The target was a phage protein from Bacillales, possibly a single domain of a larger protein. The site was a largely helical surface, with hydrophobic side chains set among acidic ones, beside a C-terminal tail rich in glutamate and aspartate.

Target sequence: MTMTNFKQKDFTSKGGKAYKFQFPGMRAASQISDRTKNKHGIPQEEKLGDEMMKHVIVQPKLSWDSFGDNKKEFNEVITAAYHFLEGVDEDEDEGEENGNDQ

The binder was a nanobody of 124 residues, numbered here sequentially along the chain rather than by an antibody scheme.

Starting sequence: QVQLVESGGGLVQAGGSLKVSCAASGRTIFSFYVAWFRQAPGKEREFVSGIRMFDDTNYADSVKGRFTISRDNTKNTVSLQMDSLKPEDTAVYYCAARRNSRYPIRRPEKADYWGQGTQVTVSS

Predicted structure:
Amino acid sequence: MTMTNFKQKDFTSKGGKAYKFQFPGMRAASQISDRTKNKHGIPQEEKLGDEMMKHVIVQPKLSWDSFGDNKKEFNEVITAAYHFLEGVDEDEDEGEENGNDQ
Amino acid sequence: QVQLVESGGGLVQAGGSLKVSCAASGRTIFSFYVAWFRQAPGKEREFVSGIRMFDDTNYADSVKGRFTISRDNTKNTVSLQMDSLKPEDTAVYYCAARRNSRYPIRRPEKADYWGQGTQVTVSS
Repeated sequence: MTMTNFKQKDFTSKGGKAYKFQFPGMRAASQISDRTKNKHGIPQEEKLGDEMMKHVIVQPKLSWDSFGDNKKEFNEVITAAYHFLEGVDEDEDEGEENGNDQ
Repeated sequence: QVQLVESGGGLVQAGGSLKVSCAASGRTIFSFYVAWFRQAPGKEREFVSGIRMFDDTNYADSVKGRFTISRDNTKNTVSLQMDSLKPEDTAVYYCAARRNSRYPIRRPEKADYWGQGTQVTVSS
């Protein structure tokens, strides 16, 4: 059994850039969850971003520098990867709010 | 289930400062979009400021430069620091949250959770 048998998702950001997410396996997902928290169990956003880029977003290869100053794209992509990892329901209203509000 | 409780409202003179806080319970909200709305008497509830992961913040034009939203994941709280207050800032301030943080909350009907509100009154 290899990683190619795990769930994948193609994701396209509002900026039109394409990403591929790969579920890393149940044990790996649990280890990622543990690594994203400090010793008190508090989520650390930097660690979460790092884990998503290293272990969940498999295409393209990303680093902290890949987004430049595009905070909106960074947030959109990392949040989408995290929701994919957690199996969060994706039927929420996604489309119009961001386009209408500045 | 998430419960939101605002605190920190009060009476302050124009030009003064006040900080309101929204404490969440039931679950951690660091991955939610959290927003402040306000409602003055006789007016509709309007967006004030919002925050999501990685300190991605936004503000209504009427409060930019005067209000600062922040989050404390240790306390599971979101706060709004309000400086240079004006009488037109007088309102009940509401905390709102949405599970899916990909899209901000700009309209009240898109929020999943609401607090009960805290009164902010700015006198001249």

At the start, the nanobody's CDR1 lay against target Pro43 and Tyr82, and its CDR2 against target Glu45, Leu48 and the helix from Phe74 to Thr79. CDR3 reached target Phe11, Glu76, Glu86 and the tail. Each candidate was compared with the reference, meaning the best design up to that point. All structures and all changes in binding came from computation, and none was checked by experiment.

## Candidate 1: D55I

With D55I, the modelled interface deteriorated. Asp55 in CDR2 had no lasting contact with the target, yet the isoleucine variant could not be placed reliably. The contacts did not explain this, although aspartate often helps shape a turn in ways that a branched hydrophobic residue cannot.

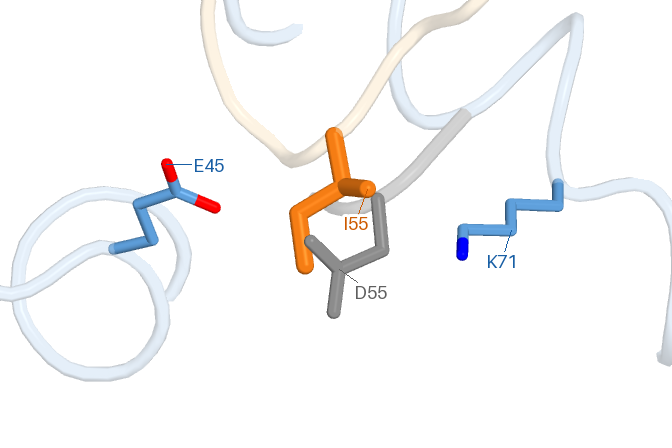
D55I is shown near target Glu45 and Lys71, with the old side chain gray, the new one orange and target residues blue, as in all close-ups. Each close-up shows one of several predicted models, with close polar atoms joined by dashes; only those that persist from model to model count as bonds in the text.

## Candidate 2: F30Y/D55Y

F30Y/D55Y also made the modelled interface deteriorate. Phe30 in CDR1 had rested against target Pro43 and Tyr82, and the variant had no dependable binding position. An added hydroxyl may have suited that nonpolar contact poorly, but the replacement of Asp55 could equally have been responsible.

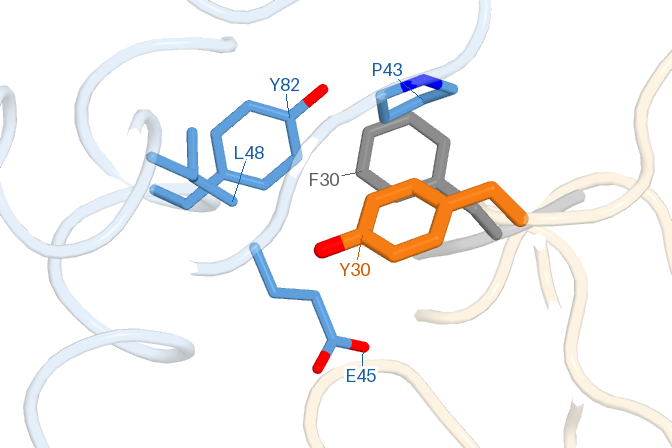
F30Y is shown with target Pro43, Glu45, Leu48 and Tyr82.

## Candidate 3: D55G/Y59F

For D55G/Y59F, the modelled interface deteriorated. Neither CDR2 residue had touched the target consistently, so no lost contact accounted for the uncertain placement that followed. Isoleucine, tyrosine and glycine at position 55 had now all appeared in poorer candidates, suggesting a structural role for the aspartate, though only isoleucine was tested alone.

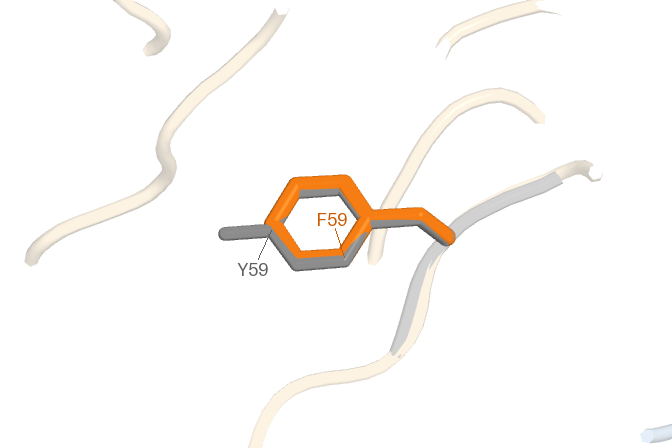
Y59F is overlaid on the reference's pose, with no target residue near enough to draw.

## Candidate 4: S31R/R99E/K110T

S31R/R99E/K110T left the modelled interface about level with the reference. In CDR1, Arg31 kept the serine's contact with target Tyr82. In CDR3, Glu99 only grazed target His83, whereas the arginine had formed a salt bridge with target Glu86 and touched Val88. Thr110 gave up the lysine's salt bridge to target Asp93, while binder Phe30 gained contact with target Glu45.

Either those salt bridges contributed little, as is common for exposed ion pairs, or other changes offset their loss. The reference was retained.

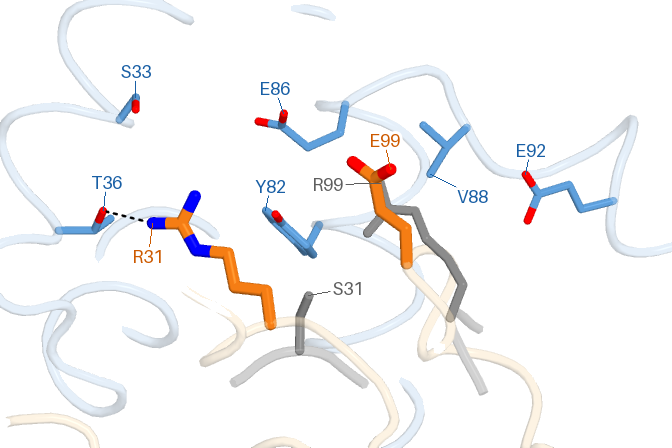
S31R and R99E are shown with target residues including Tyr82, Glu86 and Val88.

## Candidate 5: F30N/Y103D

The modelled interface deteriorated sharply with F30N/Y103D. Phe30 had met target Pro43 and Tyr82, and Tyr103 in CDR3 had lain against target Lys14, Asp93 and Asn98. No reliable complex emerged without these rings. Lost packing and repulsion between the new aspartate and the acidic tail were both plausible causes.

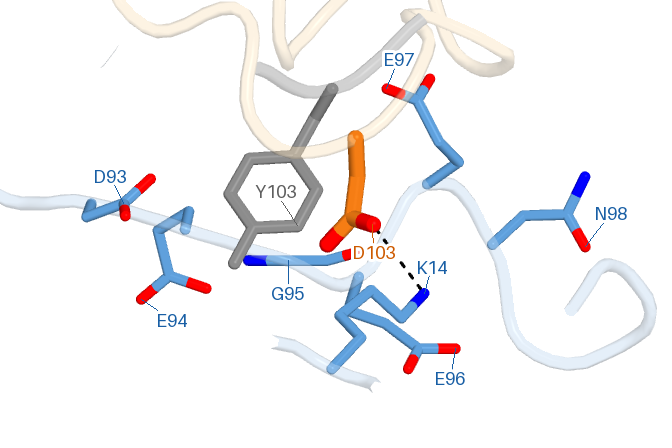
Y103D is shown with target Lys14 and Asp93 through Asn98.

## Candidate 6: M53S/R98Y/R102V

M53S/R98Y/R102V produced a large deterioration in the modelled interface. Met53 in CDR2 had covered target Leu48 and Thr79. In CDR3, Arg98 had brushed target Asp93, while Arg102 had touched target Phe11 and paired with Glu76 and Glu94. The variant's placement was uncertain. Serine was probably too short to supply methionine's packing, but the three effects could not be separated.

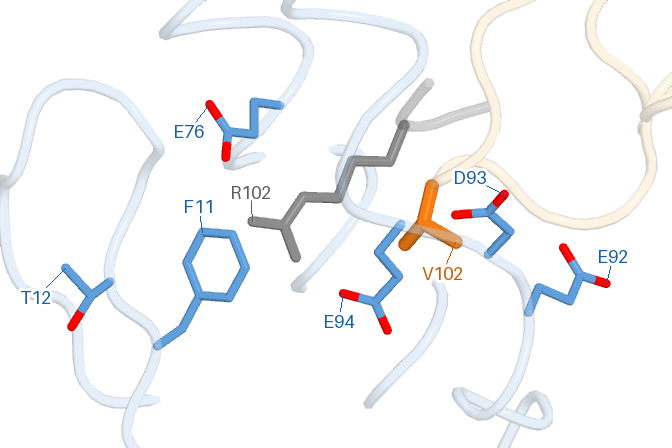
R102V is overlaid on the reference's pose, near target residues including Phe11, Glu76 and Glu94.

## Candidate 7: K110Y

With K110Y, the modelled interface improved. Lys110 had formed a salt bridge with target Asp93, whereas the tyrosine only skimmed target Gly95 and Glu96. Elsewhere in CDR3, Ser101 gained backbone and side-chain hydrogen bonds with target His83. Binder Arg99 and Arg102 lost their salt bridges to target Glu86 and Glu76, respectively, and binder Tyr103 left target Lys14.

Because the tyrosine itself touched so little, the benefit probably came from CDR3 settling differently against the target. This candidate became the reference.

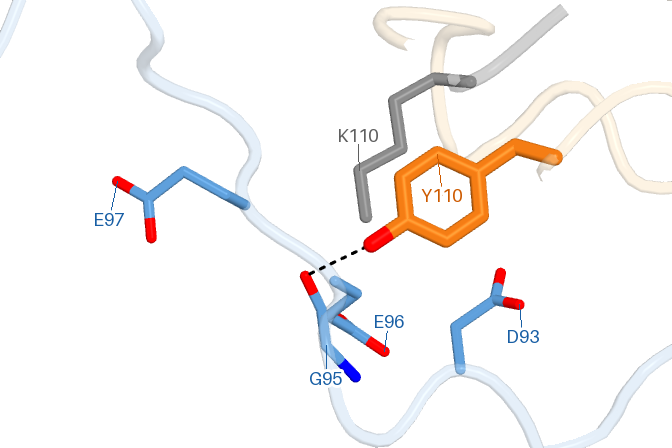
K110Y is shown with target Asp93, Gly95, Glu96 and Glu97.

## Candidate 8: F30N/S31G

Under F30N/S31G, the modelled interface deteriorated greatly. Both CDR1 residues had leaned on target Tyr82, with Phe30 also reaching target Pro43, and the variant found no convincing position. The smaller side chains probably left this patch uncovered, and glycine may also have loosened the loop.

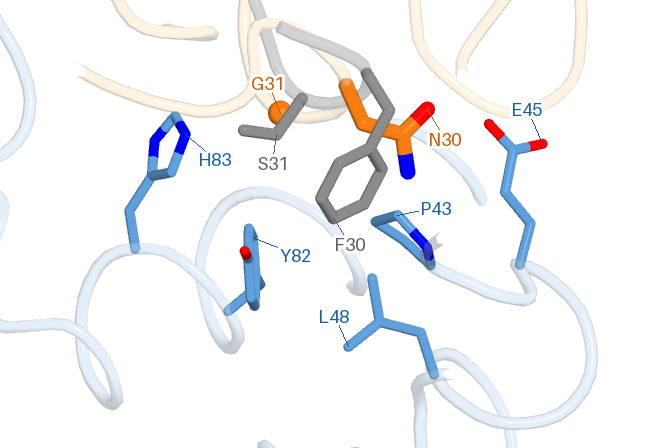
F30N and S31G are shown with target Pro43, Glu45, Leu48, Tyr82 and His83.

## Candidate 9: T28N/R102L

T28N/R102L improved the modelled interface. Asn28 in CDR1 kept the threonine's contact with target Pro43. Arg102 had by then been touching only target Phe11, whereas leucine also fitted against target Glu76, Thr79 and Ala80.

A compact nonpolar side chain plausibly suited this helix face, where methyl groups and the carbon stem of a glutamate offered packing. The new contacts pointed to Leu102, although neither replacement was tested alone. Both were carried into the new reference.

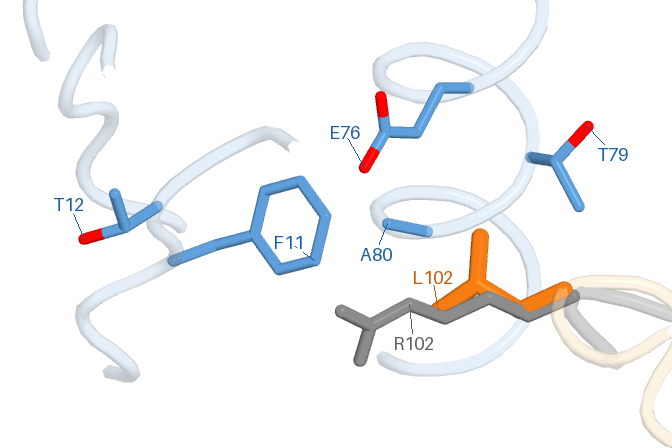
R102L is shown with target Phe11, Thr12, Glu76, Thr79 and Ala80.

## Candidate 10: D56E/N58H/R106T

The modelled interface improved with D56E/N58H/R106T. In CDR2, Asp56 had hardly reached target Asn75, but the longer glutamate formed a hydrogen bond with it. His58, like the asparagine before it, made no persistent contact. In CDR3, Arg106 had been paired with target Glu96. Threonine instead sat against target Asn100 and Gln102, with a backbone hydrogen bond to the latter. Binder Met53 also gained contact with target Glu45.

The new hydrogen bonds and packing may together have outweighed the lost salt bridge. All three replacements entered the reference.

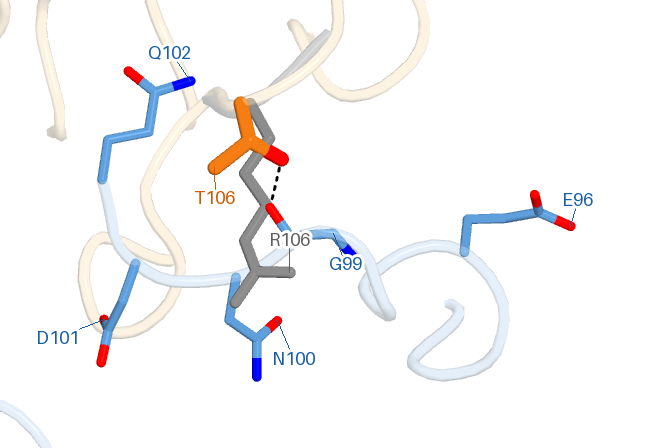
R106T is shown with target Glu96 and Gly99 through Gln102.

## Candidate 11: S31N/F54Q/E56L

After S31N/F54Q/E56L, the modelled interface deteriorated markedly. Phe54 in CDR2 had nestled among target Glu45, Phe74, Asn75 and Ile78, with a backbone hydrogen bond to Glu45. Binder Ser31 had touched target Tyr82, and binder Glu56 had bonded to target Asn75. The variant could not be docked with confidence. Glutamine offered less nonpolar surface than the ring, and leucine's side chain could not form the hydrogen bond, so either could have contributed.

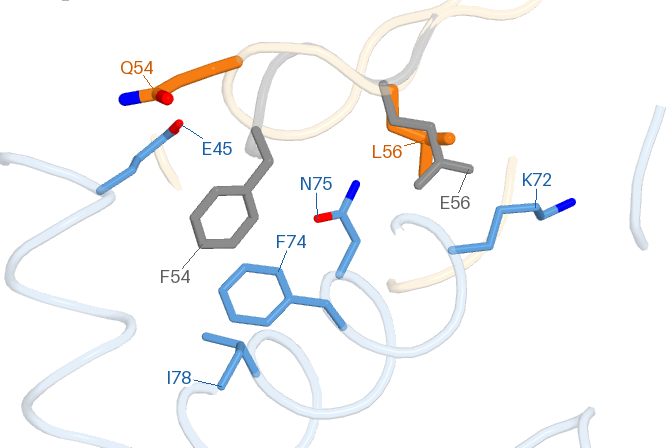
F54Q and E56L are overlaid on the reference's pose, near target Glu45, Lys72, Phe74, Asn75 and Ile78.

## Candidate 12: F54L/S101N/L102F

F54L/S101N/L102F caused a steep deterioration in the modelled interface, leaving no trustworthy arrangement. It altered Phe54 beside target Phe74 and Ile78, Ser101 at target His83, and Leu102 against target Glu76, Thr79 and Ala80. Leucine may have underfilled the first site, while the larger CDR3 side chains may have crowded the helix.

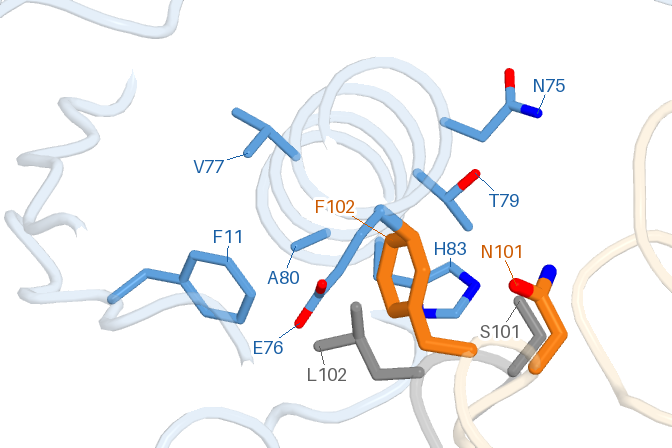
L102F and S101N are shown with target residues including Phe11, Glu76, Thr79, Ala80 and His83.

## Candidate 13: S31W/F54I/R98G

With S31W/F54I/R98G, the modelled interface deteriorated severely, and the binding position became unclear. Tryptophan added bulk where Ser31 had met target Tyr82, isoleucine removed the ring beside target Phe74, and glycine removed the salt bridge that Arg98 now made with target Glu97. Arginine at position 31 had appeared in a neutral candidate, so size alone there was an unconvincing explanation.

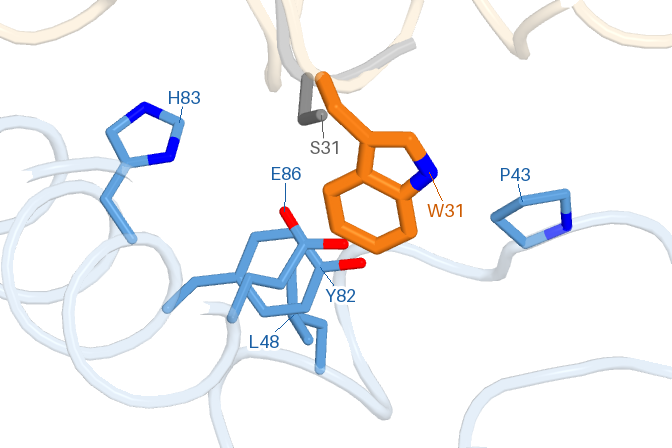
S31W is overlaid on the reference's pose, near target Pro43, Leu48, Tyr82, His83 and Glu86.

## Candidate 14: S101A

S101A left the modelled interface essentially unchanged. Alanine lost the serine's side-chain hydrogen bond to target His83 but preserved the backbone one. The hydroxyl therefore seemed dispensable, and the position of the main chain may have mattered more. The reference kept its serine.

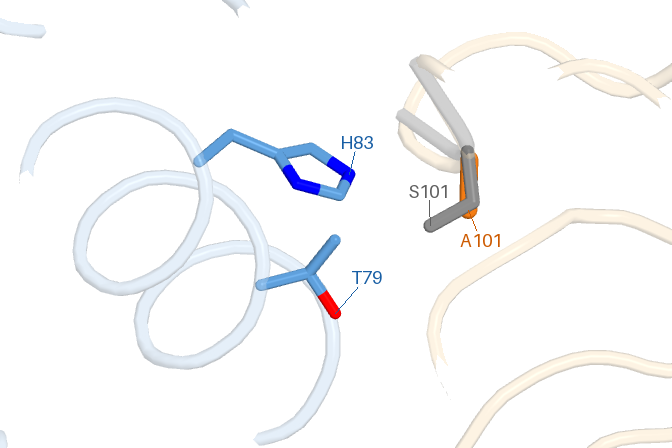
S101A is shown with target Thr79 and His83.

## Candidate 15: F54K/D112E

The modelled interface deteriorated heavily with F54K/D112E. Asp112 in CDR3 had sat near the like charge of target Glu92, and glutamate preserved that charge. Lysine put a charged group where Phe54 had met target Phe74 and Ile78. No dependable complex resulted, suggesting that any attraction to target Glu45 could not make up for the ring, although D112E may have contributed.

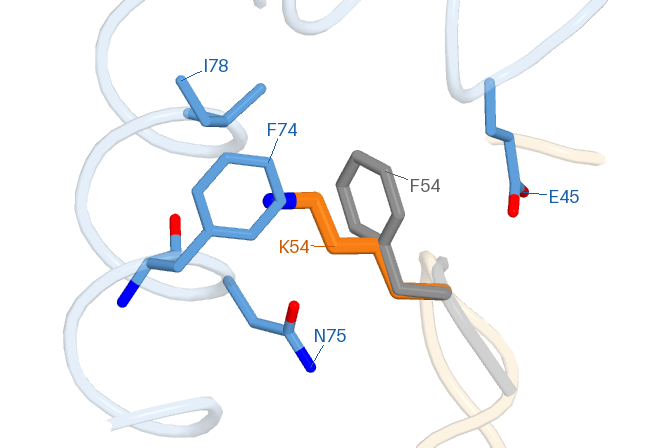
F54K is overlaid on the reference's pose, near target Glu45, Phe74, Asn75 and Ile78.

## Candidate 16: F30L

F30L alone made the modelled interface deteriorate sharply. In the reference, Phe30 spanned target Pro43, Leu48 and Tyr82, whereas the leucine variant had no well-defined placement. Hydrophobicity was apparently not enough. Together with the poorer tyrosine and asparagine candidates, this suggested a preference for a flat, entirely nonpolar ring.

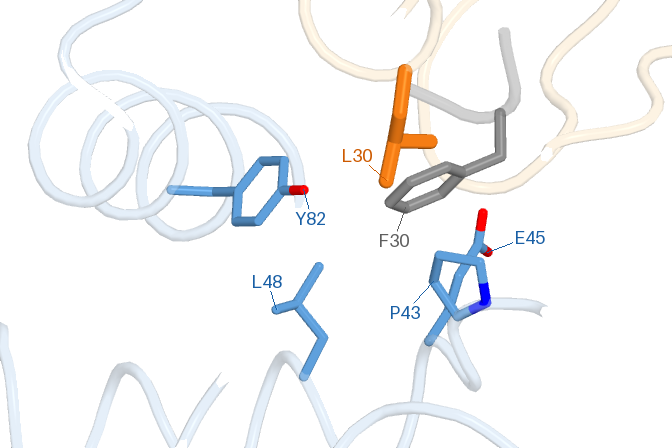
F30L is shown with target Pro43, Glu45, Leu48 and Tyr82.

## Candidate 17: M53Q/F54L

For M53Q/F54L, the modelled interface deteriorated substantially. Met53 had lain across target Glu45, Leu48 and Thr79, next to the Phe54 contacts with target Phe74 and Ile78. With a polar amide at one position and a smaller side chain at the other, the binder could not be positioned reliably. The two original residues probably formed a shared hydrophobic anchor.

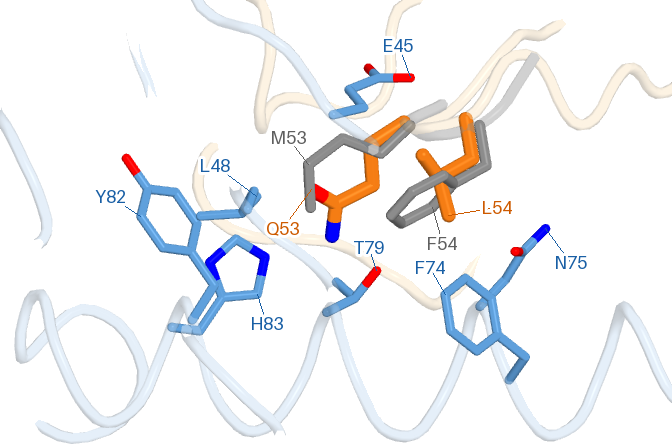
F54L and M53Q are overlaid on the reference's pose, near target residues including Glu45, Leu48, Phe74 and Thr79.

## Candidate 18: E56D/R98Y/R99H

E56D/R98Y/R99H brought a large deterioration in the modelled interface, with no credible pose. It shortened the side chain bonded to target Asn75 and replaced the arginines that met target Glu97 and Val88. Earlier references had accommodated Asp56, so the loss of positive charge beside the acidic tail was a plausible, though unisolated, cause.

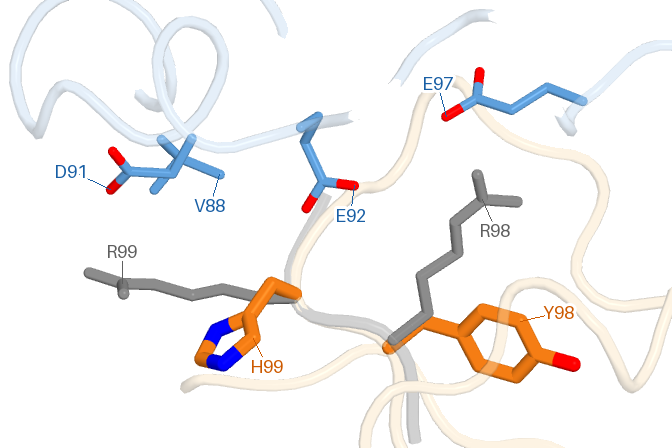
R99H and R98Y are overlaid on the reference's pose, near target Val88, Asp91, Glu92 and Glu97.

## The resulting design

Candidate 10 was the best overall, carrying T28N/D56E/N58H/R102L/R106T/K110Y. Its modelled interface was greatly improved over the start and was predicted with confidence.

Final sequence: QVQLVESGGGLVQAGGSLKVSCAASGRNIFSFYVAWFRQAPGKEREFVSGIRMFDETHYADSVKGRFTISRDNTKNTVSLQMDSLKPEDTAVYYCAARRNSLYPITRPEYADYWGQGTQVTVSS

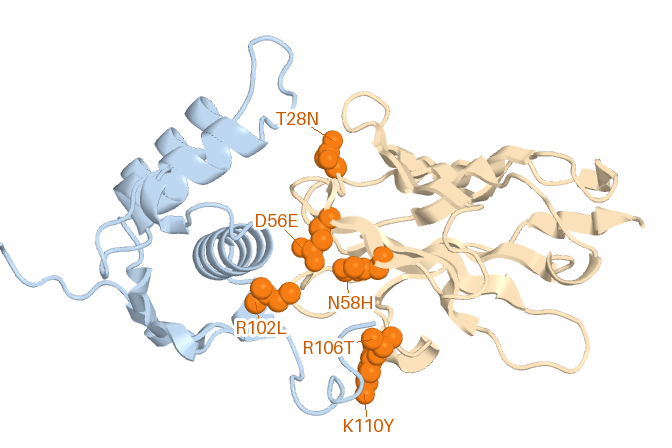
The final complex is shown with the target pale blue, the binder pale orange and the side chains that differ from the start as orange spheres.

## What the predictions favored

The predictions favored a nonpolar core on the helical surface: binder Phe30 against target Pro43, Leu48 and Tyr82, binder Met53 over target Leu48 and Thr79, and binder Phe54 beside target Phe74 and Ile78. Every candidate that altered one of these fared worse, although only Phe30 was replaced alone. Leucine at binder position 102 extended this packing to target Thr79 and Ala80.

Around that core, the preferred model had binder Glu56 reaching target Asn75, framework Arg71 paired with target Glu45, and serine or alanine at binder position 101 making a backbone hydrogen bond with target His83. Along the tail, binder Arg98 paired with target Glu97, Tyr103 lay against target Glu94 and Glu97, and Thr106 met target Gln102. Positive charge was not needed everywhere on this acidic target, since improved candidates replaced basic residues at binder positions 102, 106 and 110, the last with a tyrosine that probably acted indirectly.

The changes to avoid, by these predictions, were smaller or more polar side chains in the core, replacement of binder Asp55 despite its lack of steady contact, and, more tentatively, aspartate at binder position 103 or the loss of binder Arg98 beside the acidic tail.